# Designing a minibinder against a FeoA family protein

The target, a FeoA family protein from Methanococcales: MESILSKNPGSYTVLEVNGGVCRKFYELGIIPGCKITLLNKSRGPLLVRIGNCKIAIGRGMADKIMVK

The starting binder, an 85-residue helical minibinder: SRLRALRALARAAVEALRAGRPSFESVARELRRKAREAGFSERDAERNVRLLEKNFADFLEVYREYGGEAARSYLEMLFIMNEDD

Backbone model:
Amino acid sequence: MESILSKNPGSYTVLEVNGGVCRKFYELGIIPGCKITLLNKSRGPLLVRIGNCKIAIGRGMADKIMVK
Amino acid sequence: SRLRALRALARAAVEALRAGRPSFESVARELRRKAREAGFSERDAERNVRLLEKNFADFLEVYREYGGEAARSYLEMLFIMNEDD
Repeated sequence: MESILSKNPGSYTVLEVNGGVCRKFYELGIIPGCKITLLNKSRGPLLVRIGNCKIAIGRGMADKIMVK
Repeated sequence: SRLRALRALARAAVEALRAGRPSFESVARELRRKAREAGFSERDAERNVRLLEKNFADFLEVYREYGGEAARSYLEMLFIMNEDD
């Protein structure tokens, strides 16, 4: 099972969110079963789309979001 | 709600960045001011200022590459995920 941090740009389905902060991810709409699109991957933050929202997430947080 | 307050802090940081020279000190000053206005404890306000300091280069990169809304979302996420006190 790989995190979105290890992926190339593309669309994925969230499988699980690791760590003790999963409730905080859920409040932001990052929940199992949701579609997440990796738009761009720089040296630092990742730019993702969830629904109609573009958000930038740090690599530490991206590594907690498992996708397929 | 708490989420709404954290979003307002992140927005204040982006507005401060846009209004002047992009320096940690000027953005931190506005973040502290907004945190006081929104009723954050001193501990919580300083935690978020410290998070901004550690991540300022990435915050600037997001702002420059992806715009103000992406930068706001970056800081909002950062603040939310570190609310463990």

The site spanned a helical patch (including target K24, F25, E27, L28 and M61), a strand surface (target N40, L47 and K54 to A56) and loop residues such as target V21, S42 and P45. Binder helix 3 lay against the target's P45 loop and strands, while helix 4 reached from there to the helical patch.

All structures were computed, and each edit's effect was inferred from the predicted interface, not measured. Below, residues belong to the binder unless marked as the target's.

## Helices 3 and 4 across the site

The first variant combined D58L, M77I and M81E, and predicted affinity fell sharply. D58 had rested on target P45, M77 on target L28, I55, I57 and M61, and M81 on target V21, K24, F25 and M61. The variant could not be placed reliably. A charge in the largely nonpolar surroundings of position 81 was a plausible cause, though the edits were not separated.

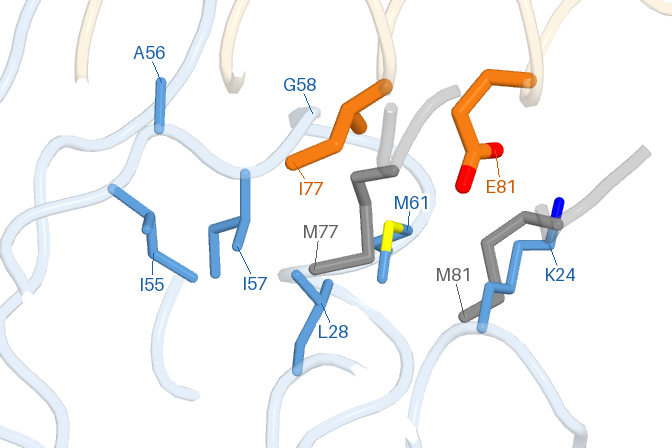
M77I and M81E near target K24, L28, I55 and M61, with old side chains gray, new ones orange and target residues blue. In every panel, a dashed line is a polar contact in that particular model; the text counts only contacts that most of the models share.

With D58Q, E61T and Y74L, the design was predicted to bind far worse than the start. D58 had touched target P45, E61 had hydrogen-bonded to target S42, and Y74 had covered target P45 and A56. No dependable complex emerged. Aromatic rings pack well against proline, so losing the tyrosine may have contributed.

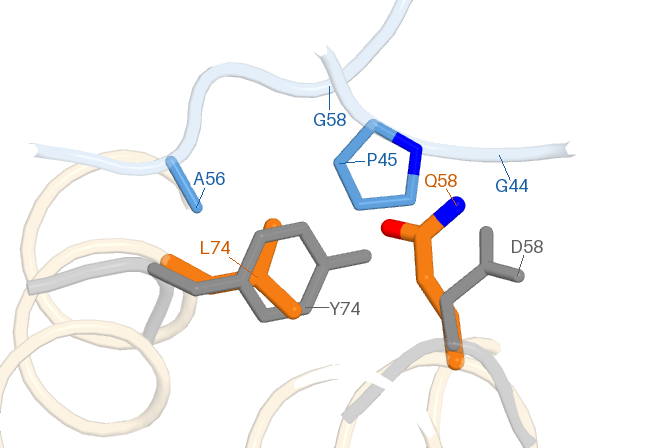
Y74L and D58Q beside target G44, P45, A56 and G58.

Next came K34R, M77V and E83S, and predicted affinity rose greatly, making this the running best. V77 kept target L28 and M61 but gave up target I55 and I57, and I80 eased away from target L28. S83, in the tail, retained a backbone hydrogen bond to target K24, while position 34 in helix 2 had no steady contact before or after. A compact valine may have fitted better than a flexible methionine, but the contacts did not explain the gain or assign it to one edit.

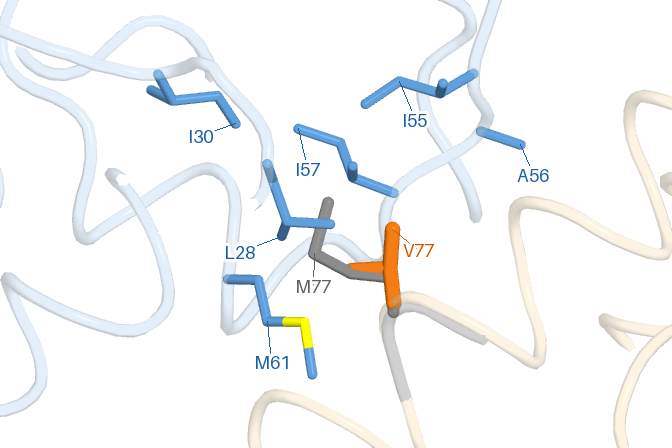
M77V among target L28, I55, I57 and M61.

## The rim of the interface

E61H with Y66L gave a poorer predicted binder than the running best. H61 lost the hydrogen bond to target S42, and L66 only grazed target N40 and L47, where tyrosine had packed. V62 also lost target A56, and Y74 lost target I57. Leucine was perhaps too short to replace the ring, although either edit could have been responsible.

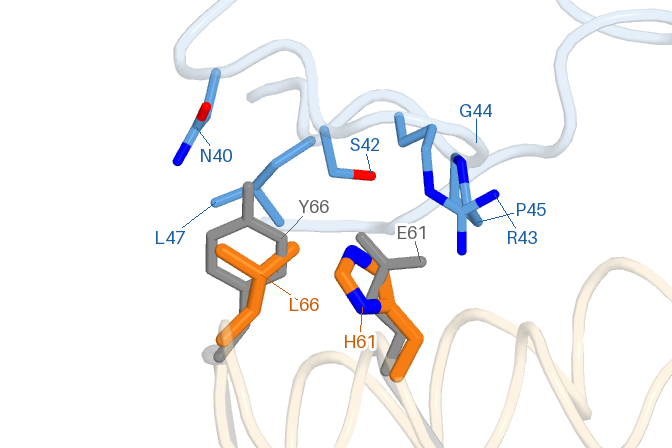
Y66L and E61H near target N40, S42, R43 and L47.

The combination of L3H, V62M and S83E was predicted to be harmless, with no clear gain, and was not kept. Where L3 had only brushed target E27, H3 packed against it and formed a hydrogen bond. M62 held target P45 but lost target A56, V77 gained target I55, and E83 preserved the backbone bond to target K24. Gains and losses may have cancelled.

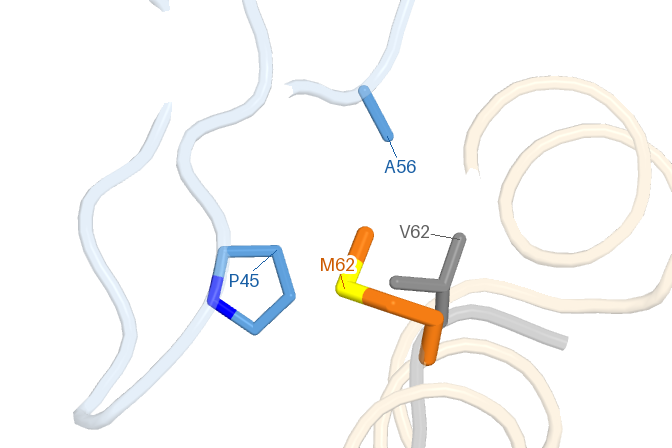
V62M beside target P45 and A56.

R2K and S26A left predicted affinity about the same, and the running best stood. K2 did not maintain the arginine's salt bridge to target E27, and position 26 had no lasting target contact in either form. That bridge apparently added little, as is common for charge pairs exposed to water.

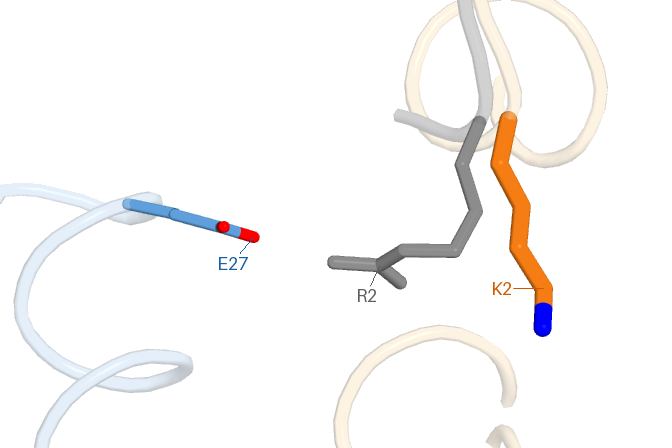
R2K with target E27.

## The central packing surface

Predicted affinity decreased steeply with E61D, I80V and M81R, and the variant had no trustworthy binding mode. Previously, E61 had bonded to target S42, I80 had skimmed target K24 and L28, and M81 had nestled among target V21, K24, F25, L28 and M61. Arginine would bring a positive charge into a greasy patch beside a lysine. Like the earlier glutamate, it suggested, without isolating the effect, that charge suited position 81 poorly.

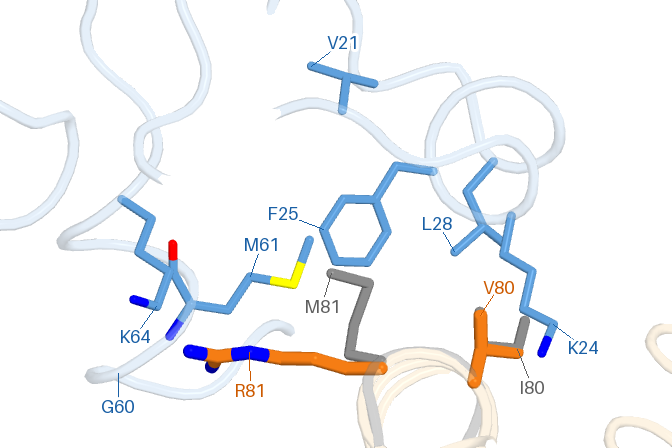
M81R and I80V near target V21, K24, F25, L28 and M61.

The variant carrying V62Y and S73W was a much poorer predicted binder. V62 had fitted against target P45 and A56, while S73 had touched target I55 and hydrogen-bonded to the backbone of target A56. The new contacts were uncertain, but two large rings probably crowded this close approach, and tryptophan lacks serine's hydroxyl.

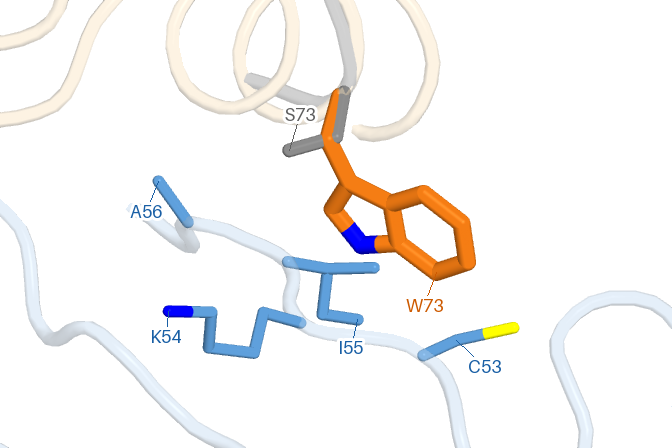
S73W near target C53, K54, I55 and A56, with the variant laid onto the earlier design's pose.

On its own, V62M was predicted to be harmful. Methionine again kept target P45 and lost target A56, and Y74 lost target I57. The short, branched valine seemed the better fit. This also implied that L3H, S83E or both had offset the methionine's cost in the earlier combination.

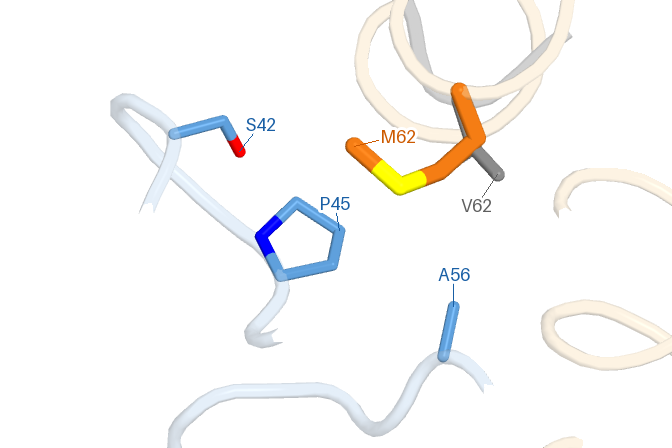
V62M with target S42, P45 and A56.

When L3Y, V62W and A70L were introduced together, predicted affinity fell a long way. L3 had lightly touched target E27, V62 had sat on target P45 and A56, and A70 had just reached target L47 and A56. All three side chains grew, and no reliable arrangement was found. Crowding at position 62 would agree with the other enlargements there, but remained an inference.

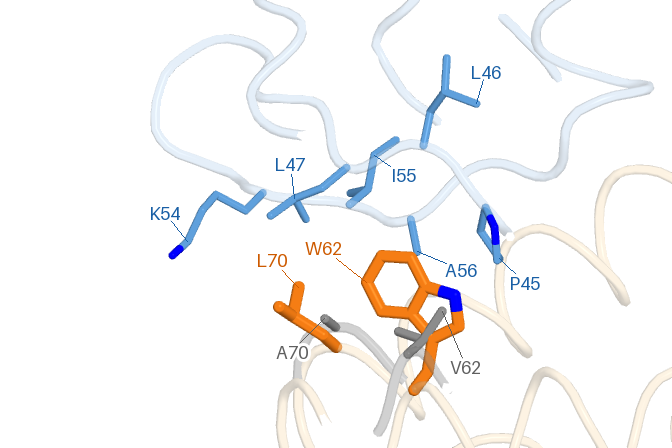
V62W and A70L near target P45, L47, K54 and A56.

Y74M with S83N was predicted to bind much worse, leaving the binder's placement uncertain. The Y74 ring had spanned target P45, A56 and I57, and S83 had made its backbone bond to target K24. Because that bond had survived with either serine or glutamate, the missing ring was the likelier cause, consistent with the variant containing Y74L.

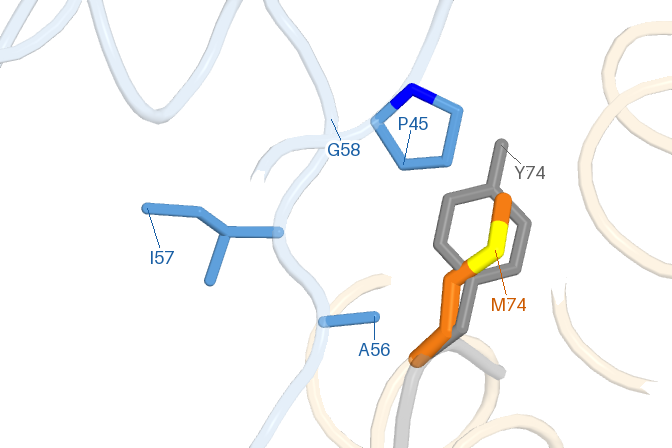
Y74M beside target P45, A56, I57 and G58.

## The strand edge and the helical patch

S73E and M81I together were predicted to be very harmful. No credible complex showed what replaced the bond from S73 to the backbone of target A56, or the packing of M81 around target F25. Glutamate is longer than serine and normally cannot donate a hydrogen bond, so it may have fitted badly against the strand. Isoleucine stayed nonpolar, though its shape could also have mattered.

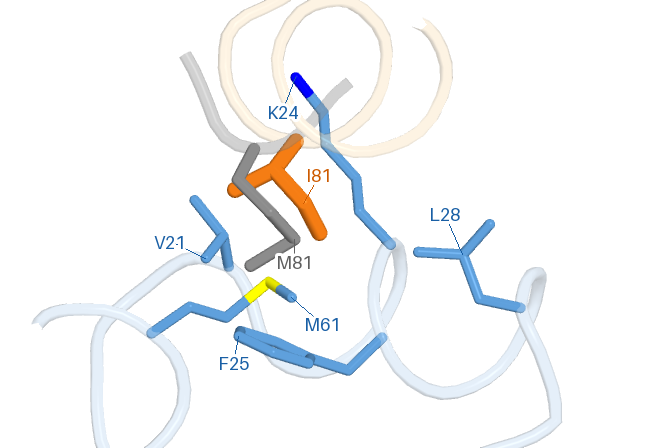
M81I among target V21, K24, F25, L28 and M61.

At the same positions, S73T and M81V increased predicted affinity, and both joined the running best. T73 preserved the contact with target I55 and the bond to the backbone of target A56. V81 held target V21, F25 and M61 while releasing target K24 and L28, and I80 now settled against target L28. Threonine keeps a hydroxyl and valine remains nonpolar, so the pair may have refined the fit while conserving the chemistry. Their separate contributions were unknown.

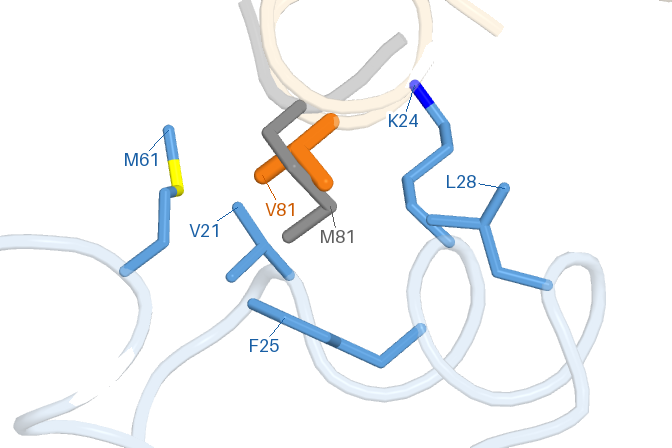
M81V among target V21, K24, F25, L28 and M61.

D58N, E61D and T73Y produced a far poorer predicted binder, without a well-defined position on the target. The replaced residues had contacted target P45, target S42, and target I55 and A56, respectively. Tyrosine has a hydroxyl too, but carries it at the end of a large ring, probably too far out to reproduce threonine's bond to the strand. The two helix 3 edits may have shared the blame.

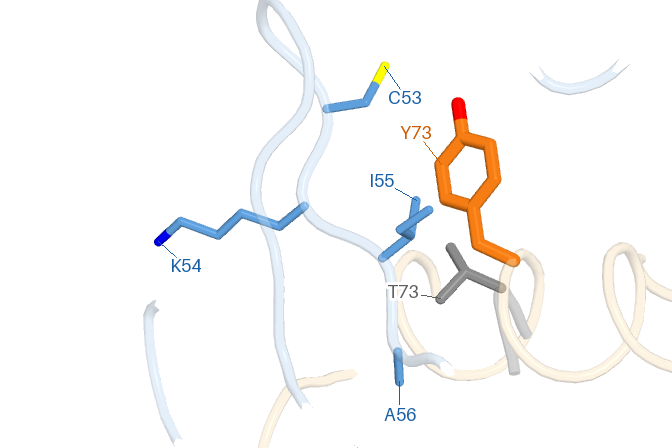
T73Y near target C53, K54, I55 and A56.

## The strand face and neighbouring loop

With the single edit A70V, predicted affinity rose, and the variant became the running best. Alanine had lightly touched target L47 and A56, and valine extended that light contact to target K54. Meanwhile, Y66 stopped packing against target N40, and Y74 against target I57. A little more nonpolar bulk may have filled a gap, although the contacts offered no clear explanation.

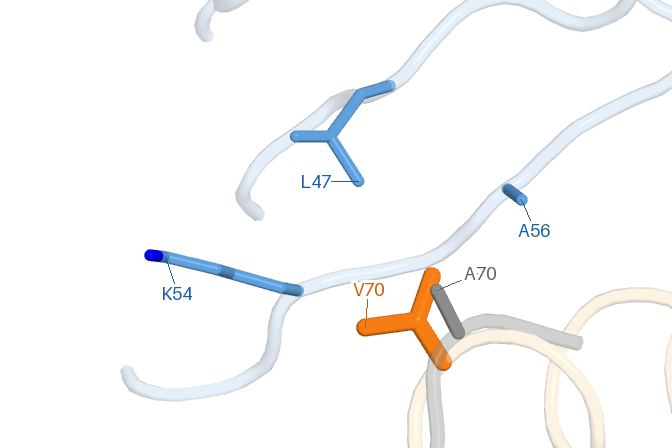
A70V beside target L47, K54 and A56.

Pairing E61Y with V70A decreased predicted affinity. E61 by then only skimmed target S42, G44 and P45, whereas Y61 packed against target S42 and hydrogen-bonded to it. Y66 regained its packing on target N40, but A70 no longer reached target K54. Undoing the helpful valine plausibly accounted for the decline, which the added contacts did not prevent.

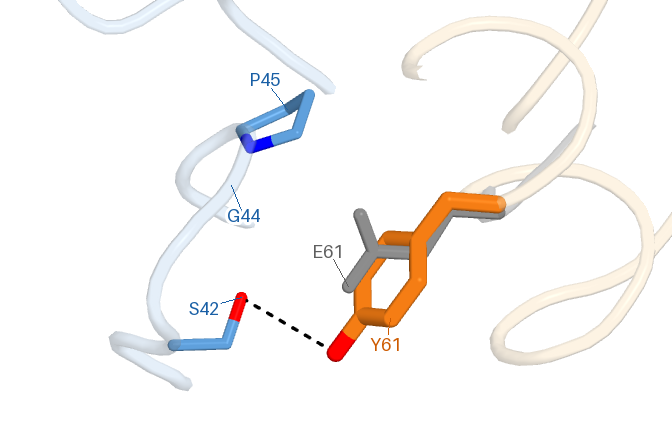
E61Y beside target S42, G44 and P45.

## The whole interface

The best design overall carried K34R, A70V, S73T, M77V, M81V and E83S. It was predicted to bind far better than the start, with a confidently modelled interface.

Its sequence: SRLRALRALARAAVEALRAGRPSFESVARELRRRAREAGFSERDAERNVRLLEKNFADFLEVYREYGGEVARTYLEVLFIVNSDD

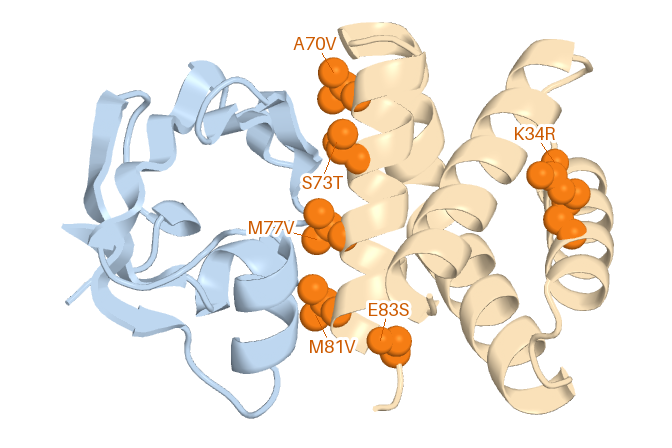
The final complex, with the target pale blue, the binder pale orange and side chains that differ from the start as orange spheres.

Against the target's helical patch, the predictions favored compact nonpolar side chains: V77 and I80 on target L28, L78 on target M61, and V81 on target V21, F25 and M61. Along the strands, they favored a small hydroxyl residue at 73, bonded to the backbone of target A56, with valine at 70 and Y66 reaching target N40 and L47. Target P45 was best served by a short V62 and an aromatic Y74, with D58 alongside. In the tail, S83 hydrogen-bonded to target K24 and D85 formed a salt bridge with it.

The changes to avoid, inferred mostly from combined edits, were charge at 81, a bulky or charged residue at 73, larger side chains at 62, and loss of the rings at 66 and 74. Overall, the predictions favored a close fit at the centre of the site over extra contacts at its rim.